User: The target is a polymerase beta nucleotidyltransferase domain-containing protein from Bacteroidota.

Target sequence: MKLTLEQIDQIKIFFSDKPVKKVYLFGSYARGEANENSDVDLLIDWDYSRIIGLDYVFWWEEIKELLHKDVDFVSLKYVSPLIENYVNEDKILIYEA

Starting nanobody sequence: QVQLQESGGGLVQPGGSLRLSCAASGFSSPRFIDNWVRQAPGEGREWVSSIDNSDGSTYYADSVKGRFTIARDNVKNTLYLLMDSLKSDDTAVYYCARIDYDLDGGGKETMSWGQGTQVTVSS

Computed backbone of the complex, before any changes:
């Protein structure tokens, strides 16, 4: 199972007013191996020069409500070396500011 | 996962000062951001201030800039909010929150919240 074009558009619109440079999809949805209970894994390249008012502490619940799915954020700046190769092999660019 | 406990709230007069503390215990990643968030009666939650533990960068909401100071004591694993020139608009429950990056080696961000401490600025 993959994300629909509508779900991808919802993600694009969601991040369009956020301080991000790029958002990638990775994990089972990026590989086409997801089921309806799978988490949506997002790798986010935050624009730290524009981060004013860290309201992103609330954005996790907003995007979960939008997609009706569990969503995991992984910040590109802080991705663990343990998973870095795995993430880089899967990732698909879905939003660029 | 880290456990967070706020303290230091109380009743103060306008123009007064308070120091809030947030003691952290339990497992945390080496990379995290600590935050203060407040909620006034009948309002949504409002971000107040943050400190990045990696480089010590601090960030403030415009409503508190110049009056509040965020700080960490890494030895005590304790977050502080020094509040000066308090106004009635500062009356709220103050929460500390930590965003841990890659806590379990899976790469996902984890957020932990304290229980909150009441600050009341009487007019």
């Amino acid at each position: 199972m993959k994300l629909t074009l509508e779900q991808i558009d919802q993600i694009k619109i969601f991040f369009s007013d956020k301080p991000v440079k790029k958002v990638y999809l990775f994990g089972s949805y990026a590989r086409g191996e997801a089921n309806e209970n799978s988490d949506v894994d997002l790798l986010i390249d935050w624009d730290y020069s524009r981060i004013i008012g860290l309201d992103y502490v609330f954005w996790w619940e907003e995007i979960k409500e939008l997609l009706h799915k569990d969503v995991d954020f992984v910040s590109l700046k802080y991705v663990s070396p343990l998973i870095e190769n795995y993430v880089n092999e899967d990732k698909i660019l879905i939003y660029e500011a | 996962q880290v456990q967070l406990q706020e303290s230091g709230g109380g009743l103060v007069q306008p123009g007064g000062s308070l120091r809030l503390s947030c003691a952290a215990s339990g497992f945390s990643s080496p990379r995290f951001i600590d935050n203060w968030v407040r909620q006034a009666p009948g309002e949504g939650r409002e971000w107040v201030s943050s400190i990045d533990n990696s480089d010590g960068s601090t960030y403030y909401a415009d409503s508190v800039k110049g009056r509040f100071t965020i700080a960490r004591d890494n030895v005590k694993n304790t977050l502080y909010l020094l509040m000066d020139s308090l106004k009635s608009d500062d009356t709220a429950v103050y929460y500390c929150a930590r965003i841990d990056y890659d806590l379990d080696g899976g790469g996902k961000e984890t957020m932990s919240w304290g229980q909150g401490t009441q600050v009341t600025v009487s007019s």

Reply: All structures and binding effects here are computed predictions that experiments would have to confirm.

User: What do the binder substitutions Y101M and E109Y do in the first trial?

Reply: In the binder's CDR3 loop, Y101 rests on target Y78, while E109 contacts target W60, pairs backbones with F73 and hydrogen-bonds to S75. The modelled interface deteriorates, so the starting design remains the incumbent. No reliable pose emerges. Losing glutamate's hydrogen bonding may hurt, though the two effects cannot be separated.

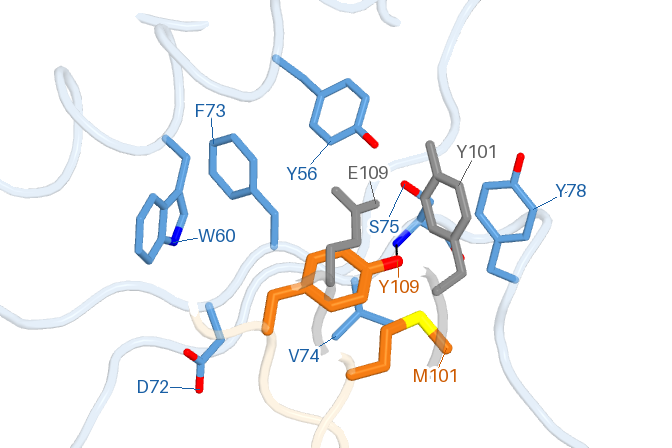
E109Y and Y101M near target F73, S75 and Y78, with old side chains gray, new ones orange and target residues blue. The close-ups each come from a single predicted structure, whose polar contacts are dashed; the text goes by what most predictions agree on, which may be fewer bonds.

User: What about S50G, Y101T, G105A and G106S?

Reply: Binder Y101 lies against target Y78 and G106 grazes target I83; S50 and G105 have no stable partners. The modelled interface improves, and all four carry forward. T101 keeps the Y78 contact, and binder W47, Y59 and L103 gain packing on target F58, L54 and V79 respectively, although R31 loses its packing. Position 101 apparently needs no aromatic ring, but no single substitution can take the credit.

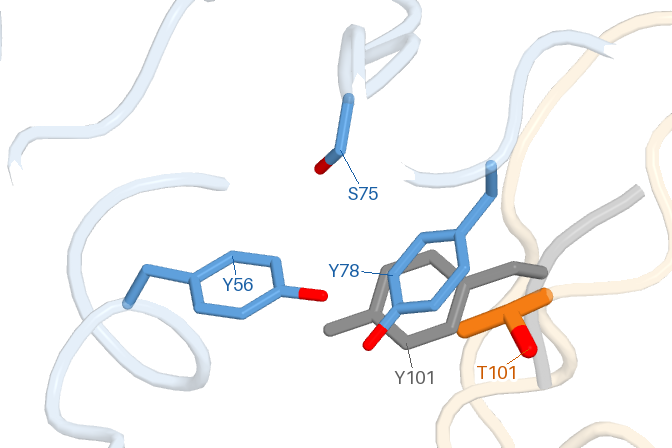
Y101T beside target Y56, S75 and Y78.

User: How do Y59W, K108L, T110F and M111L fare?

Reply: Binder Y59 touches target L54, K108 forms salt bridges with target D39 and D72, T110 brushes target W60, and M111 covers target V57 and W60. The modelled interface deteriorates sharply, and the incumbent stays. The variant cannot be placed confidently. One plausible cost is that leucine offers the aspartates no opposite charge.

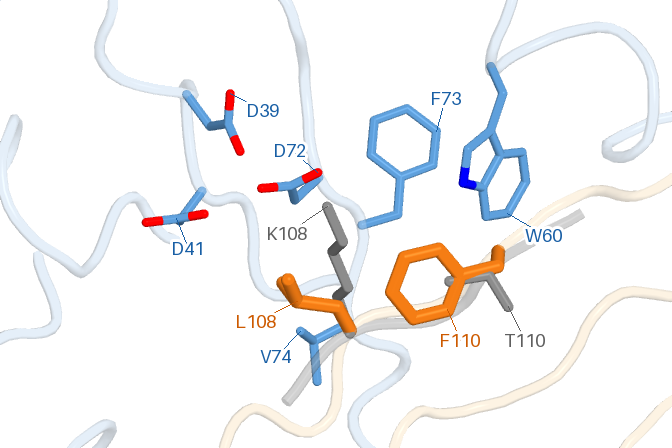
K108L and T110F with target D39, W60 and D72.

User: And Y59F with L103G?

Reply: Binder Y59 sits on target L54, and L103 nestles against target Y78, V79 and I83. This pair is dropped because the modelled interface deteriorates. Its pose is uncertain, but glycine removes a hydrophobic side chain and may loosen the loop. The missing tyrosine hydroxyl could also matter.

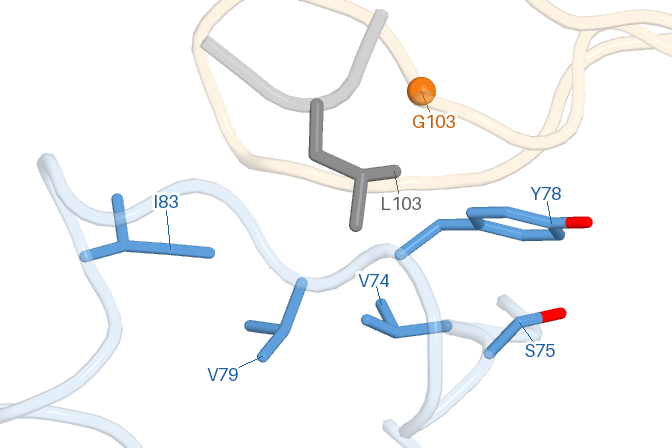
L103G near target Y78, V79 and I83.

User: What happens with N35I and I99K?

Reply: Binder N35, in CDR1, only skims target L54 and V57, while I99 contacts target Y56 and V57. The modelled interface improves greatly, giving a new incumbent. The pose shifts: I35 presses against L54 and V57, and K99 lies along target Y56 and W60. Binder W47 gains a hydrogen bond to target D55, while D52 loses a salt bridge to target K77. Isoleucine probably suits the hydrophobic patch better than a polar amide, and lysine's long, charged chain can complement aromatic rings, though neither is tested alone.

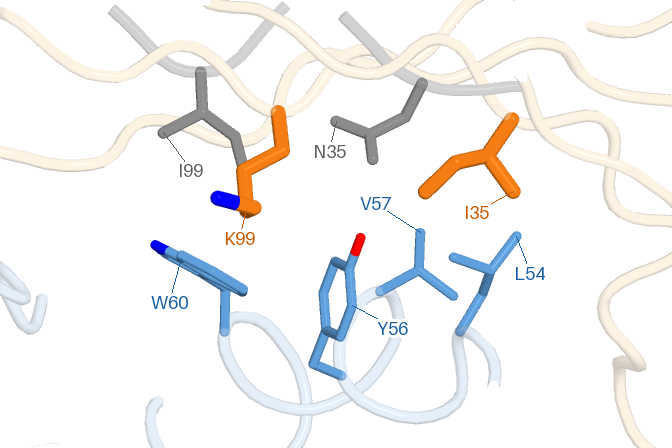
N35I and I99K among target L54, Y56, V57 and W60.

User: What follows from I35V and E109Y?

Reply: Binder I35 contacts target L54 and V57, and E109 hydrogen-bonds with target W60, F73 and S75. The modelled interface deteriorates severely, so neither is kept. There is no trustworthy pose to inspect. Both trials with E109Y so far fare poorly, suggesting that a bulky ring fits badly there, although valine's shorter reach may contribute.

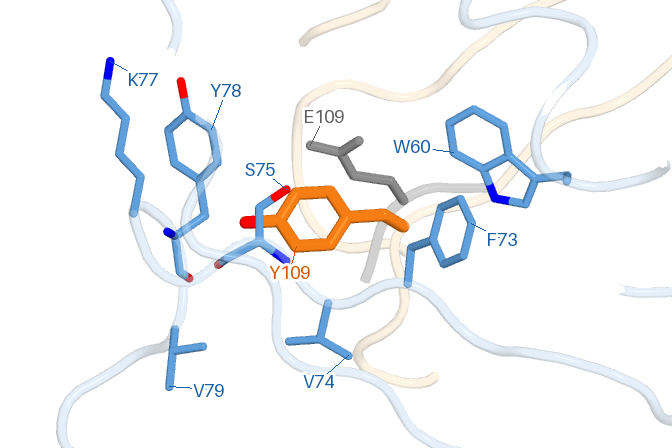
E109Y laid onto the earlier design's pose, near target W60, F73 and S75.

User: What does L103V do alone?

Reply: Binder L103 now leans on target Y78. The modelled interface improves, and V103 joins the incumbent. Valine keeps that contact, while neighboring binder D104 gains a backbone-to-backbone hydrogen bond with Y78. The smaller, beta-branched side chain may help the two main chains line up.

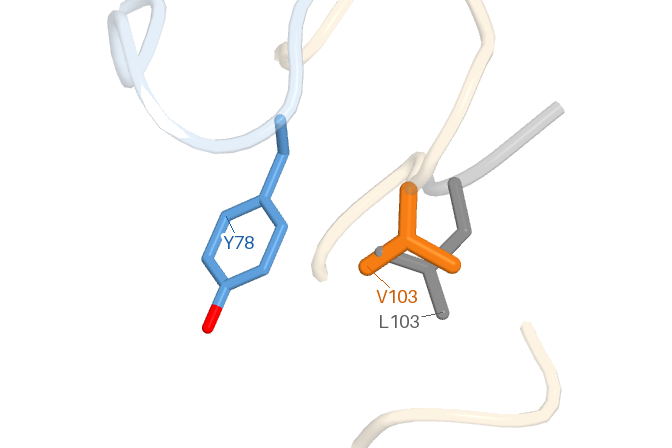
L103V beside target Y78.

User: How about R31L and G107V?

Reply: Binder R31 grazes target Y78, and G107 pairs its backbone with target S75. The modelled interface deteriorates markedly, leaving the incumbent in place. L31 contacts Y78, and V107 meets target Y78, V79 and I83, but the S75 bond disappears, as do the Y78 contacts of binder V103 and D104. Added bulk at 107 may displace the loop, costing more than the new packing returns.

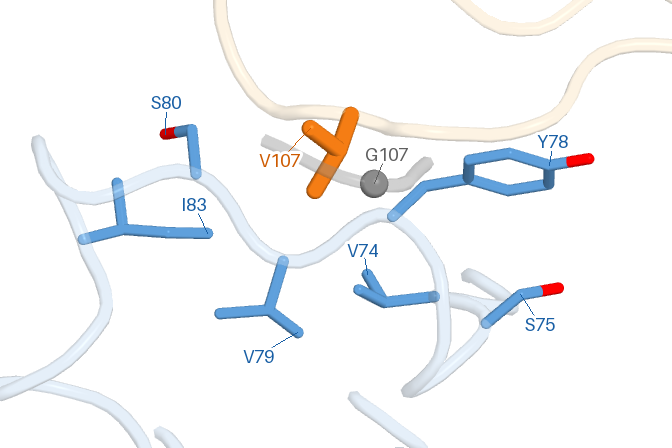
G107V with target S75, Y78, V79 and I83.

User: What comes of R31Y, K99I, V103P and M111Q?

Reply: Binder R31 brushes target Y78 and V103 rests on it; K99 contacts target Y56 and W60, and M111 target V57 and W60. Here the modelled interface deteriorates greatly, and all four are discarded. Y31 finds no steady partner, and I99 trades W60 for V57. P103 and Q111 hydrogen-bond to target S80 and V57 respectively, but binder D104 and A105 lose backbone bonds to target Y78 and S80. Proline may distort that stretch, while glutamine may suit the hydrophobic patch poorly.

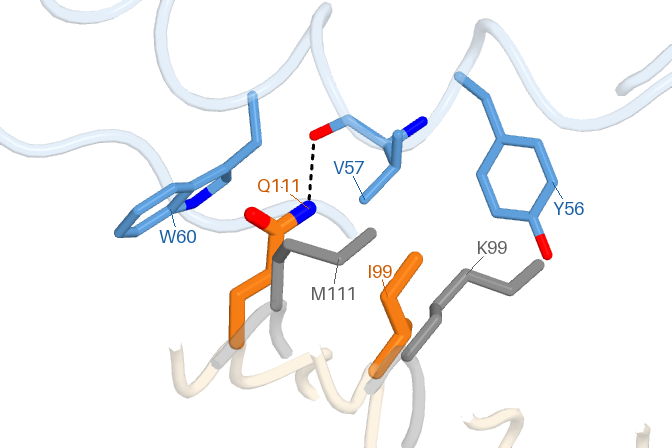
M111Q and K99I near target Y56, V57 and W60.

User: And R31K, D102T, D104P and S106T?

Reply: Binder R31 and D102 lightly touch target Y78, D104 bonds to its backbone, and S106 skims target V74, V79 and I83. The modelled interface deteriorates steeply, so the incumbent holds. No dependable pose results. Proline lacks a backbone NH and restricts the chain, so it may disturb the pairing at 104, but it is only one suspect.

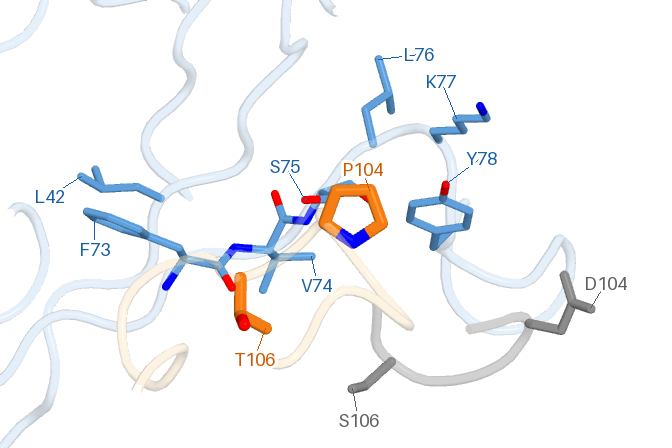
D104P and S106T laid onto the earlier design's pose, near target V74, S75 and Y78.

User: What is the effect of I35S, Y59W, S106D and T110V?

Reply: Binder I35 and Y59 share target L54, with I35 also reaching target V57. S106 grazes target V74, V79 and I83, and T110 grazes target W60. The modelled interface deteriorates heavily, and none carries forward. The binder's placement is unclear, but a small, polar serine at 35 would plausibly leave the hydrophobic patch poorly covered.

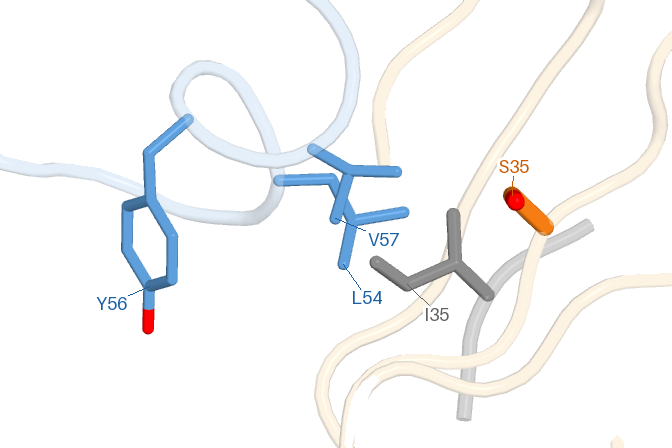
I35S with target L54, Y56 and V57.

User: How do I33V and S54G compare?

Reply: Binder I33 makes glancing contact with target L54 and Y56, while binder S54, in CDR2, has no lasting partner. The modelled interface improves, making this the incumbent. V33 only brushes Y56 and G54 remains unengaged, yet binder I35 and M111 both gain packing against Y56. The benefit seems indirect, perhaps from giving nearby residues room to settle.

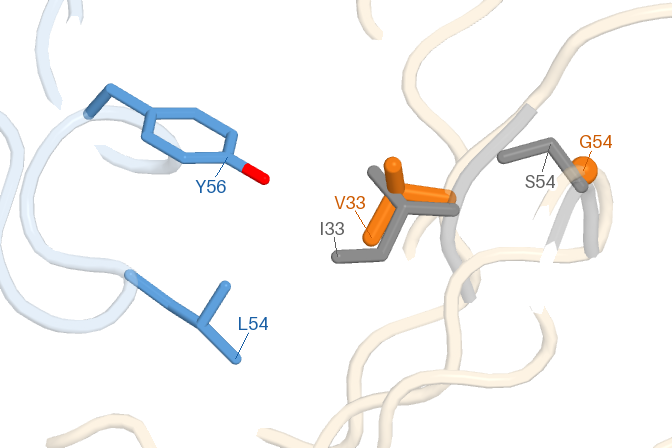
I33V and S54G with target L54 and Y56.

User: What about V33K and A105M?

Reply: Binder V33 skims target Y56, and A105 makes backbone bonds with target Y78 and S80. The modelled interface deteriorates, and the pair is set aside. K33 still skims Y56, but M105 keeps only the S80 bond. Despite gains elsewhere, binder D104 loses its Y78 bond, and I35 and M111 lose Y56. Longer side chains may nudge both regions out of alignment.

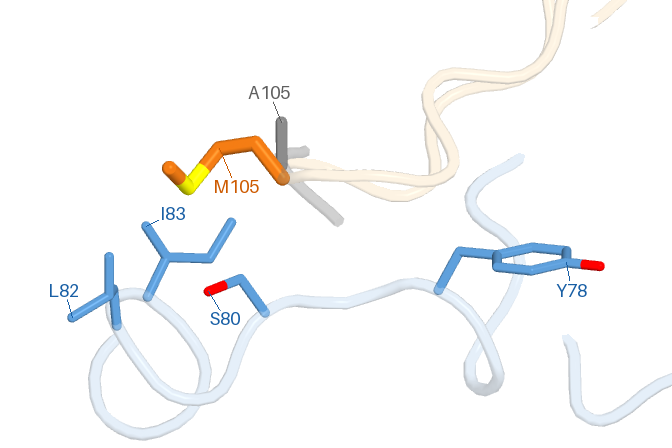
A105M near target Y78, S80, L82 and I83.

User: What do D102P and K108A change?

Reply: Binder D102 hardly touches target Y78, whereas K108 forms a salt bridge with target D72. The modelled interface deteriorates substantially; the incumbent stands. P102 rests on Y78, but A108 cannot bridge to D72, and binder D104, A105 and G107 each lose a backbone bond. The missing charge and a constrained loop could both contribute.

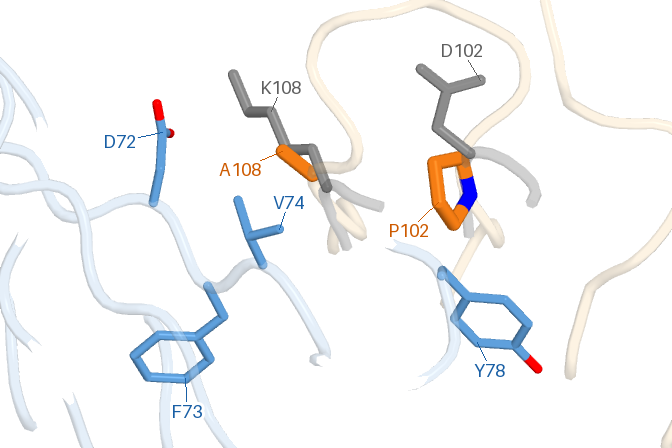
K108A and D102P with target D72, F73, V74 and Y78.

User: And E109D by itself?

Reply: Binder E109 hydrogen-bonds through its backbone to target W60 and F73, and through its side chain to target S75. The modelled interface deteriorates sharply, so glutamate stays. D109 merely grazes W60, and binder D104 loses its bond to target Y78. Since the charge is unchanged, reach and geometry probably matter: aspartate is one methylene shorter.

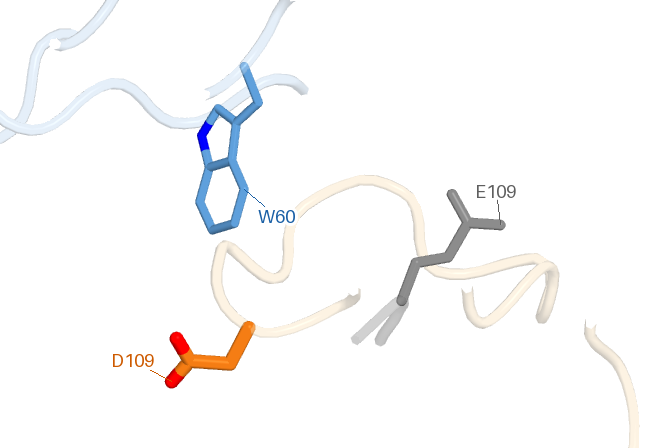
E109D beside target W60, with the old binder laid onto the new pose.

User: How do E109Q and M111Q fare?

Reply: Binder E109 bonds with target W60, F73 and S75, and M111 spans target Y56, V57 and W60. The modelled interface deteriorates greatly, and neither is adopted. Q109 only rests against W60. Q111 contacts V57 and W60 and bonds to V57's backbone, but loses Y56. Binder W113 gains target E61, while I35, V37 and T101 each lose packing. Length alone may be insufficient at 109, though the polar replacement at 111 could share the blame.

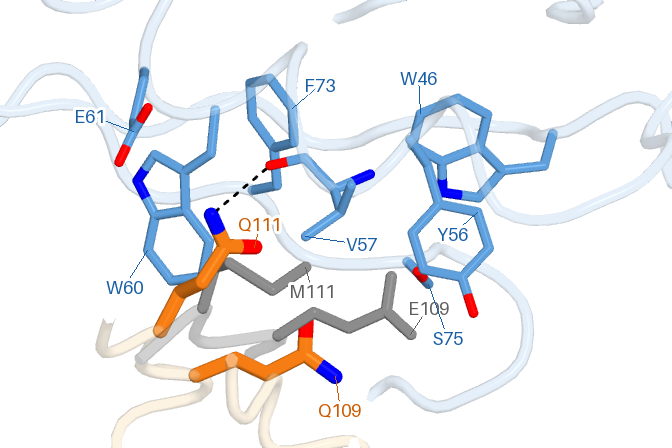
E109Q and M111Q among target Y56, V57, W60, F73 and S75.

User: Which design is best overall?

Reply: The incumbent carrying I33V, N35I, S50G, S54G, I99K, Y101T, L103V, G105A and G106S. Its modelled interface improves greatly on the start and is predicted with confidence.

Final sequence: QVQLQESGGGLVQPGGSLRLSCAASGFSSPRFVDIWVRQAPGEGREWVSGIDNGDGSTYYADSVKGRFTIARDNVKNTLYLLMDSLKSDDTAVYYCARKDTDVDASGKETMSWGQGTQVTVSS

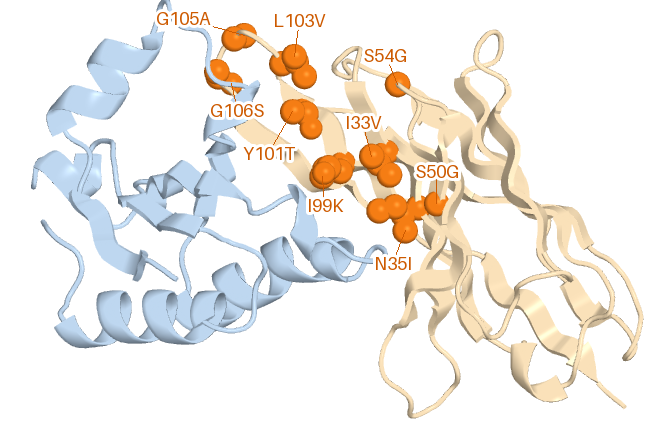
The final complex, with the target pale blue, the binder pale orange and side chains that differ from the start as orange spheres.

User: What does this target want from a binder?

Reply: The predictions favor hydrophobic cover for target L54, Y56, V57 and W60, using isoleucine at binder position 35, methionine at 111, tyrosine at 59 and lysine's long chain at 99. Binder framework residues V37, R45, W47 and W113, never varied here, extend that cover around target L54 and F58.

They also favor a CDR3 that pairs backbones with target F73, S75, Y78 and S80 through binder D104, A105, G107 and E109. That goes with compact threonine and valine at 101 and 103 against Y78, small residues at 105 and 107, lysine at 108 for target D72, and glutamate at 109 for S75.

They disfavor shortening or replacing E109 and, less certainly because those substitutions come in groups, prolines at 102 to 104, bulk at 105 or 107, an uncharged 108, and polar residues at 35 or 111. Extra packing is unlikely to help if it costs the loop its backbone hydrogen bonds.